Designing a small helical binder for a YhbY family protein

How does a helical protein grip a surface that is both greasy and charged? The target, a YhbY family RNA-binding protein from Methanomicrobiales, offers strands bearing valine and isoleucine among lysines and arginines. A binder has to cover the nonpolar side chains while leaving charges and backbone groups with partners or water. Every structure and outcome here is computed, and none has been checked by experiment.

Target sequence: MNNDIFRDSIQDLRPTVWIGKQGCTDTIVEEIVQQLEKKKVIKVKCLRNTDVDPEDLARKAGAELAGVRGRTMILVKKRKN

The starting minibinder, 93 residues long: SLALVYRAFVEMIFNDGDKESIEKLIQELERSAKESNLTPKSRKLYQEAIKLGKKYQKIAERQGKLSADQLQDFAQNMYDILMELMSDAEANQ

In silico complex, binder last:
Amino acid sequence: MNNDIFRDSIQDLRPTVWIGKQGCTDTIVEEIVQQLEKKKVIKVKCLRNTDVDPEDLARKAGAELAGVRGRTMILVKKRKN
Amino acid sequence: SLALVYRAFVEMIFNDGDKESIEKLIQELERSAKESNLTPKSRKLYQEAIKLGKKYQKIAERQGKLSADQLQDFAQNMYDILMELMSDAEANQ
């Protein structure tokens, strides 16, 4: 718990959306769509042992995949066209 | 080139807007702003992007890196400028 709090205290740099063991649920995809409408650029971080395909998630959310580094991906709002 | 600018932008986001990554983004923007064949619109957009970058560079210099809210504001405003740059480049090809 104490070390978990310290690890979680990278809060100034937290991803906008976390994906846990449940994976890329419809609810998570809806949240990503809503966040991109407001923010245009978001970070998504997957917890360990999460089987999420970044390209598939971007497609489901109607987003562009700007990059992947480890368990973090950057999704951006698609340009019109 | 604009491709290198975009890579530096994404790197800045992965590095949470630390001062080094913002400096590298600004350097790439300044290099690209000096390319021949820029339209007047693209030249203005590059100057807007550089001005925005320098604003957040000052913040990161004081703090080491951007807060989550500062990074979000920087990233979304820079993204808008970069998309206009890409659109202008495509319109002139």

All mutations are in the binder, and target residues are marked as such. Each variant is built on the running best and compared with it.

1. What does I13V/Y79F do to the starting design? I13, in helix 1, packs against target K43 and I74 and makes a backbone hydrogen bond with K43. Y79, in helix 4, covers target V41 and V76 and hydrogen-bonds to the target's K77 backbone. Prediction: the modelled interface deteriorates. V13 keeps the old contacts and adds target V41. F79 still packs but has no hydroxyl, and the lost bond to K77 is a plausible cost.

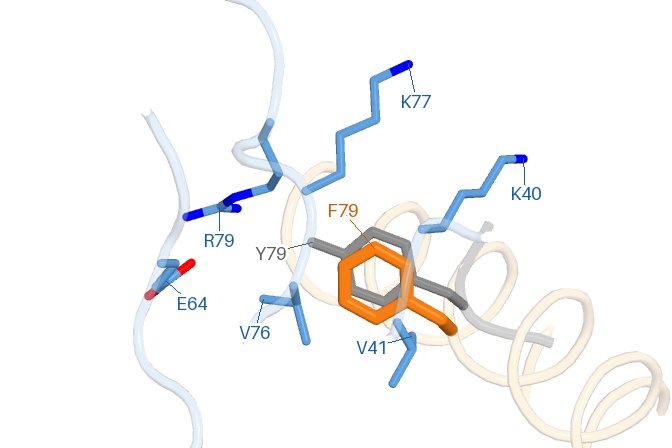
Y79F near target K40, V41, V76 and K77, with the old side chain gray, the new one orange and target residues blue. Dashes in these pictures mark polar contacts in a single prediction; the text goes by what most predictions agree on, which may be fewer bonds.

2. Is there room for D16Y/A68L? D16, in a loop, forms a salt bridge with target K43, while A68 in helix 4 only grazes target Q11. Prediction: this variant is computed to be highly unfavorable, with no reliable bound structure. Tyrosine cannot replace the charge pair and leucine adds bulk, so either could be responsible.

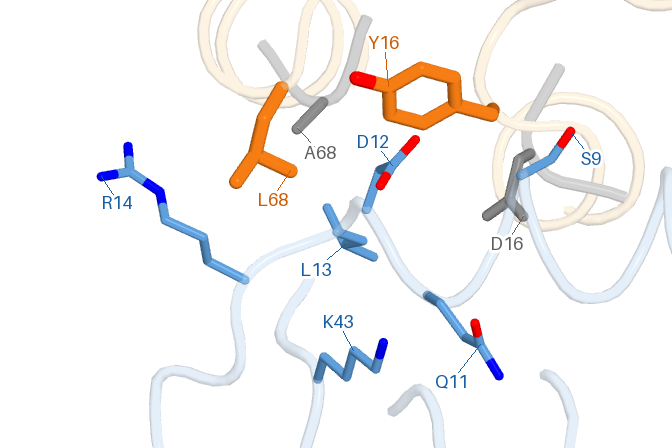
D16Y/A68L with target Q11, D12, L13 and K43.

3. How does helix 1 take E11N/I13S? E11 pairs with target R69, and I13 rests on target K43 and I74. Prediction: binding is expected to be far weaker. The binder finds no convincing position, perhaps because it gives up both a salt bridge and nonpolar cover over the strands.

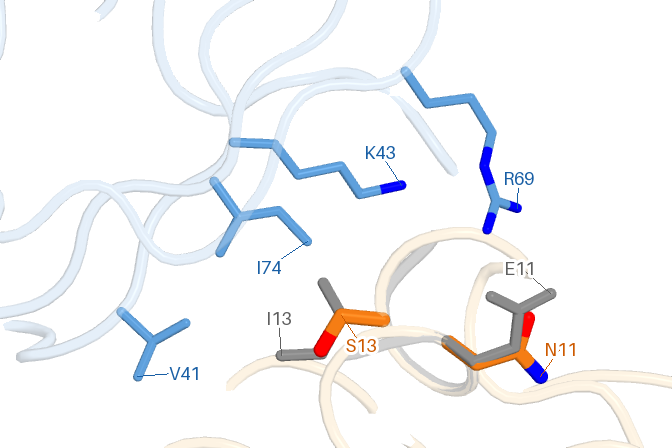
E11N/I13S overlaid on the earlier design's pose, with target V41, K43, R69 and I74.

4. What happens with F14E/Y79F? F14, in helix 1, lies across target G67, V68, R69, T72 and I74, and Y79 supplies the bond to the target's K77 backbone. Prediction: the pair is strongly deleterious, leaving the modelled placement uncertain. Y79F did less harm in variant 1, which casts suspicion on putting a carboxylate where a ring was packed.

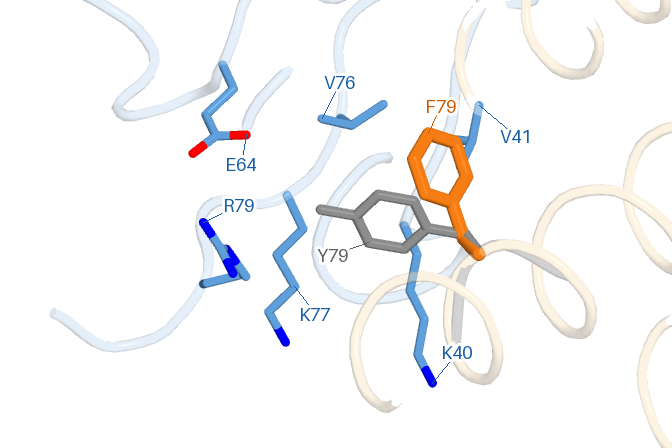
Y79F overlaid on the earlier design's pose, with target V41, V76 and K77.

5. What about K65Q/L66Y? Both positions lie in a binder loop and have no lasting contact with the target. Prediction: the modelled interface improves, and this becomes the running best. Q65 packs on target Q11, and Y66 makes a backbone-to-backbone hydrogen bond with it. Elsewhere, I13 gains target L13 and V41, and N15 bonds to target R69, though A75 loosens from V41. Removing a lysine may suit this basic target, but the mutations cannot be judged separately.

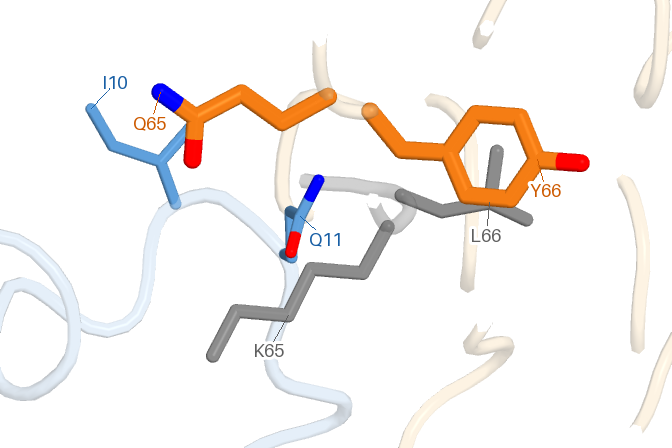
K65Q/L66Y near target I10 and Q11, with the old binder overlaid on the new pose.

6. How does F14L/E90R fare? F14 covers the target strand from G67 to R69, along with I74, and E90 in helix 4 pairs with target R79. Prediction: the variant is expected to bind much more weakly, and no dependable complex emerges. Leucine lacks the broad, flat face of a ring, and R90 would probably repel its former partner.

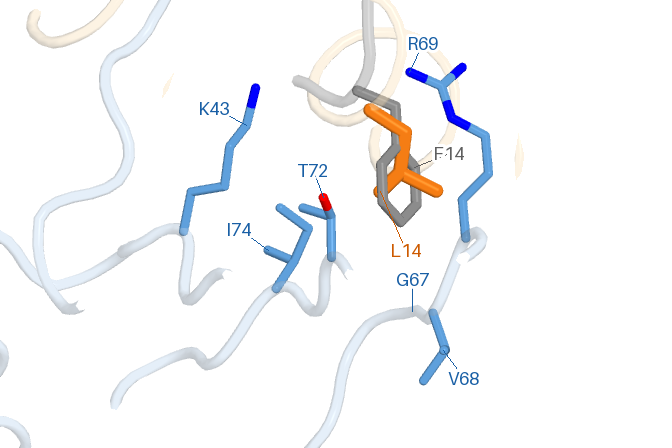
F14L with target G67, V68, R69 and I74.

7. Can the interface accommodate I13L/A75H? I13 sits among target L13, V41, K43 and I74, and A75 in helix 4 lightly touches V41. Prediction: the modelled interface deteriorates sharply, with no settled binding mode. Leucine branches differently from isoleucine, and histidine is much larger than alanine, so crowding around target V41 is one possible cause.

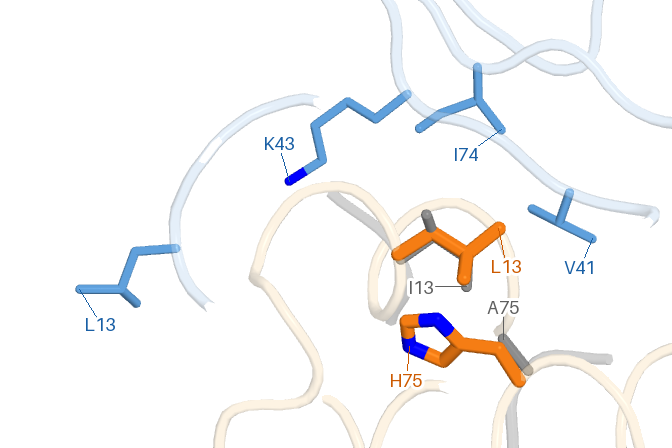
I13L/A75H with target L13, V41, K43 and I74.

8. What is the effect of F9L/M86D? F9 in helix 1 brushes target V41, and M86 in helix 4 packs against target R79. Prediction: the combination is computed to be unfavorable. L9 makes no regular contact, and D86 scarcely reaches R79. Binder I13 also loses target V41, and binder L71 loses target D12. An acid near an arginine seems to offer little unless it is placed to pair with it.

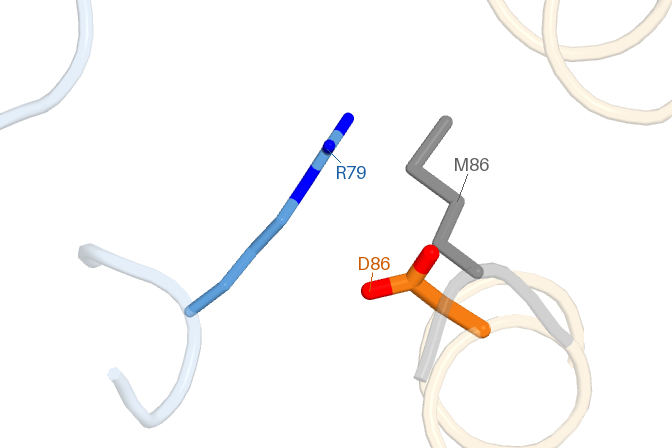
M86D beside target R79.

9. Where does Q65L/M86K lead? Loop residue Q65 leans on target Q11, and M86 on target R79. Prediction: the pair is severely deleterious, and the binder cannot be placed with confidence. Lysine would bring positive charge toward the arginine, while leucine removes a polar group from the loop. Their shares of the damage are unknown.

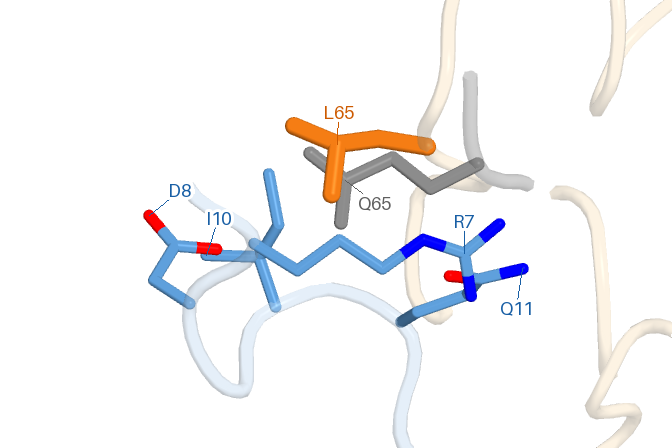
Q65L with target R7, D8, I10 and Q11.

10. How do the tyrosines of F14Y/L71Y behave? F14 lies on target G67, V68, R69 and I74, and L71 in helix 4 touches target D12 and L13. Prediction: much weaker binding is expected, without a trustworthy structure. The added hydroxyl at 14 may lack room or a partner, or the ring at 71 may be too large.

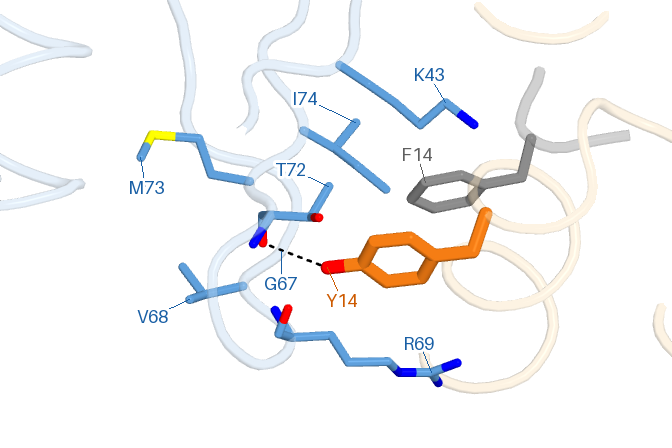
F14Y with target G67, V68, R69, T72 and I74.

11. What follows from I13V/D16R? I13 packs on target L13, V41, K43 and I74. D16 pairs with target K43 and bonds to the target's L13 backbone, but also sits close to the like charge of target D12. Prediction: the result is computed to be very unfavorable, with no clear docking position. Valine kept its contacts in variant 1, so an arginine facing K43 is the likelier problem.

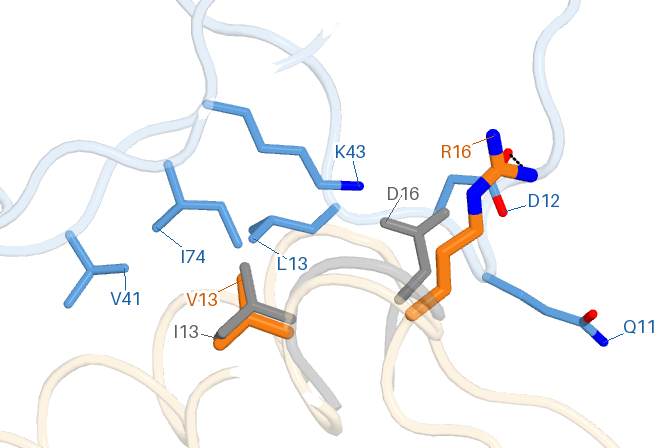
I13V/D16R with target D12, L13, V41, K43 and I74.

12. And I13V/Q76D? I13 has the same neighbors as before, and Q76 in helix 4 rests against target K39. Prediction: this variant is expected to bind more tightly and takes over as the running best. V13 gives up only target L13. D76 packs on target K39 and K40 and hydrogen-bonds to the backbone of K40 and V41. F9 gains target V41, while D16 leaves target D12 and L13. The new backbone bonds probably help, though neither mutation is tested alone.

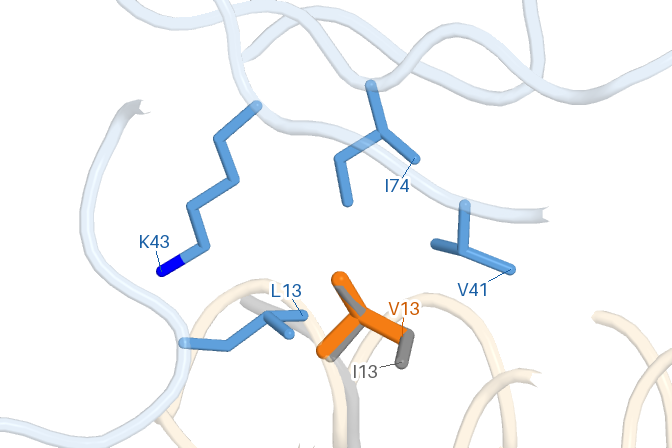
I13V with target L13, V41, K43 and I74.

13. What does F14H/E90G do? F14 spans target G67, V68, R69, T72 and I74 and makes a backbone bond with target K43. E90 pairs with target R79. Prediction: the modelled interface deteriorates greatly. H14 gains a backbone bond with R69 but no longer covers G67 or T72, and G90 loses the salt bridge. A smaller, more polar ring and a missing charge may both count.

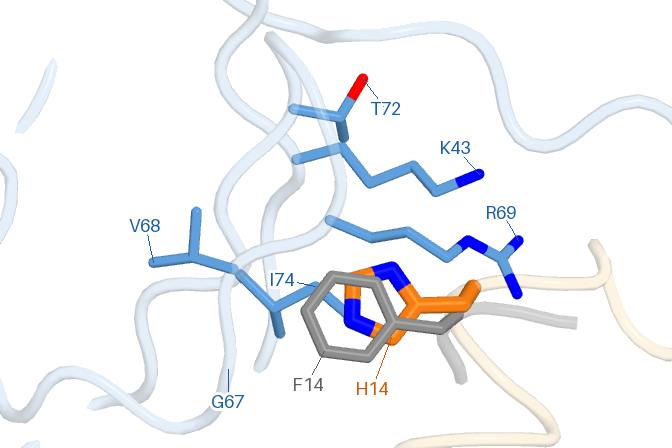
F14H with target K43, G67, V68, R69, T72 and I74.

14. How does helix 4 respond to A68V/S87W? A68 skims target D12 and R14, and S87 skims target R79. Prediction: the mutations are deleterious together. V68 packs on target I10, but W87 only brushes target R79 and N81. D16 returns to target L13 and the like-charged D12. That repulsion could contribute, although the contacts give no clear explanation.

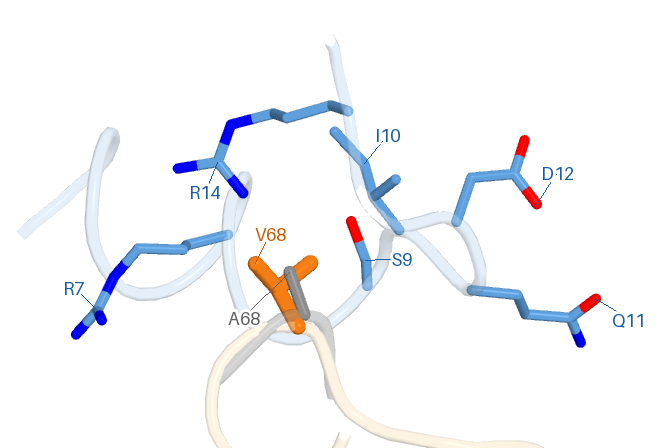
A68V with target I10, Q11, D12 and R14.

15. What comes of Y66L/S87D? By now loop residue Y66 has no persistent target contact, and S87 makes only glancing contact with target R79. Prediction: the pair is beneficial and is carried forward as the running best. L66, the original residue, also stays clear of the target, while D87 forms a salt bridge with R79. That bridge is the likeliest source of the gain.

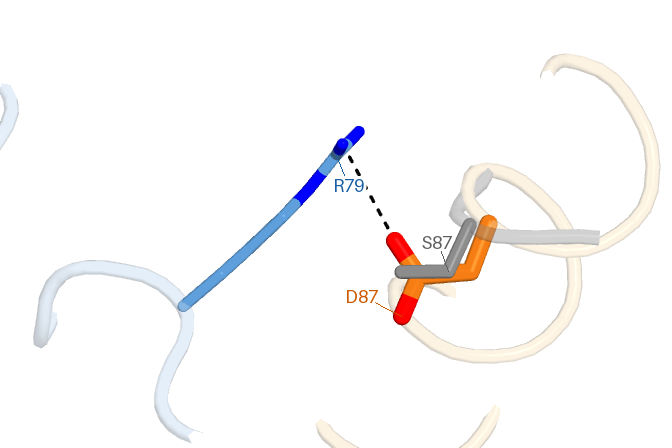
S87D beside target R79.

16. How does F14W/L71V compare? F14 occupies its patch between target G67 and I74, and L71 no longer makes regular contact. Prediction: the variant is expected to bind more weakly. W14 keeps the old contacts and reaches target M73, and V71 grazes target R14. However, V10 loses target A66 and N15 loses its bond to target R69, suggesting that the larger ring nudges helix 1 aside.

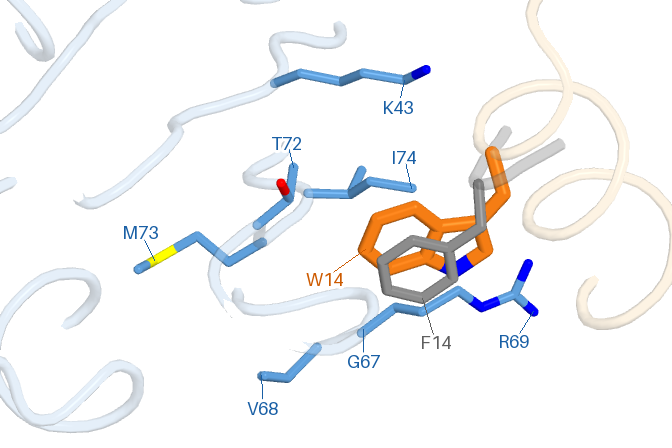
F14W with target G67, V68, R69, T72, M73 and I74.

17. What about F14W/Q72A? F14 sits as before, while binder Q72 in helix 4 packs on target K39 and hydrogen-bonds to the target's V41 backbone. Prediction: this is computed to be strongly unfavorable, and no credible complex forms. The same tryptophan did less harm in variant 16, which points to the loss of the glutamine's amide.

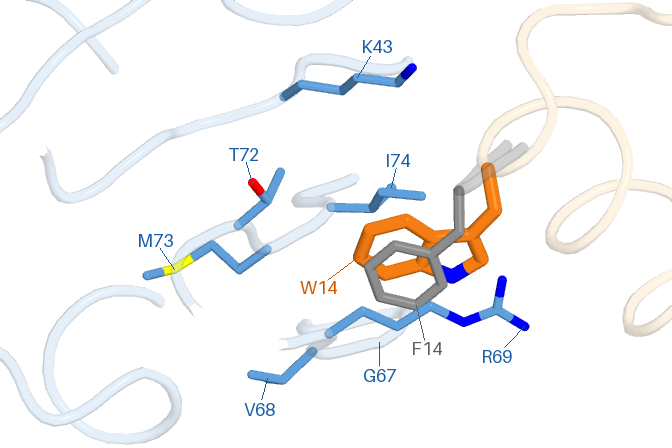
F14W with target K43, G67, R69, T72 and I74.

18. What changes with N15H/Q72N? N15 in helix 1 hydrogen-bonds to target R69, and Q72 to the target's V41 backbone. Prediction: the modelled interface deteriorates markedly. H15 hardly meets R69. N72 still touches target K39 but loses the bond to V41, as does binder D76. Asparagine, one methylene shorter than glutamine, probably cannot reach, though the lost R69 bond may matter too.

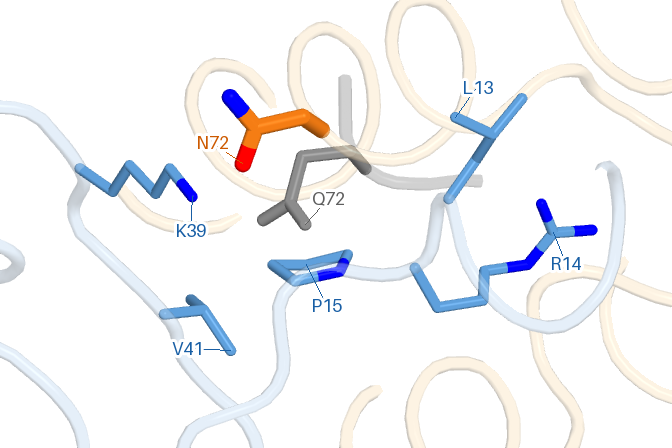
Q72N with target L13, R14, K39 and V41.

The best design overall is variant 15, which differs from the start by I13V/K65Q/Q76D/S87D. Its interface is modelled with confidence and is predicted to be far better than the original.

Final sequence: SLALVYRAFVEMVFNDGDKESIEKLIQELERSAKESNLTPKSRKLYQEAIKLGKKYQKIAERQGQLSADQLQDFADNMYDILMELMDDAEANQ

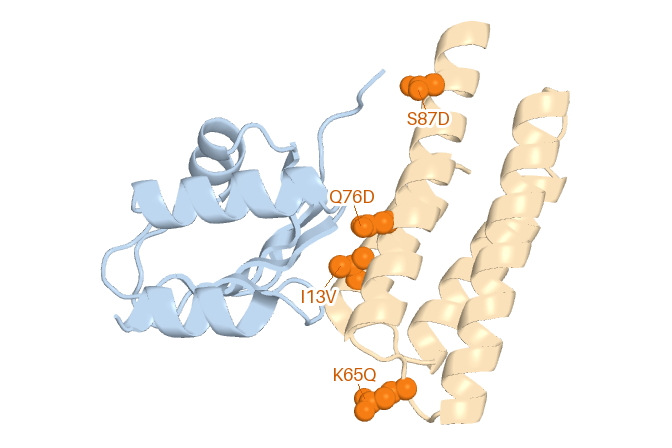
The final complex, with the target pale blue, the binder pale orange and side chains that differ from the start as orange spheres.

So what does this target want? Mutations come in pairs, so each preference is an inference. Over the target's strands, the predictions favor closely fitted nonpolar groups: phenylalanine at binder position 14, valine or isoleucine at 13, and F9 and a small A75 beside target V41. They also favor side chains that reach the target's backbone, namely glutamine at 72, aspartate at 76 and tyrosine at 79.

Around that center, the predictions favor acids facing the target's bases: E11 with target R69, D16 with target K43, D80 with target K40, and D87 and E90 with target R79. N15 adds a hydrogen bond to R69, and M86 packs along R79. The changes to avoid are positive charge at binder positions 16, 86 or 90, extra bulk at 68 or 75, a shorter side chain at 72, and any of the tested replacements for F14.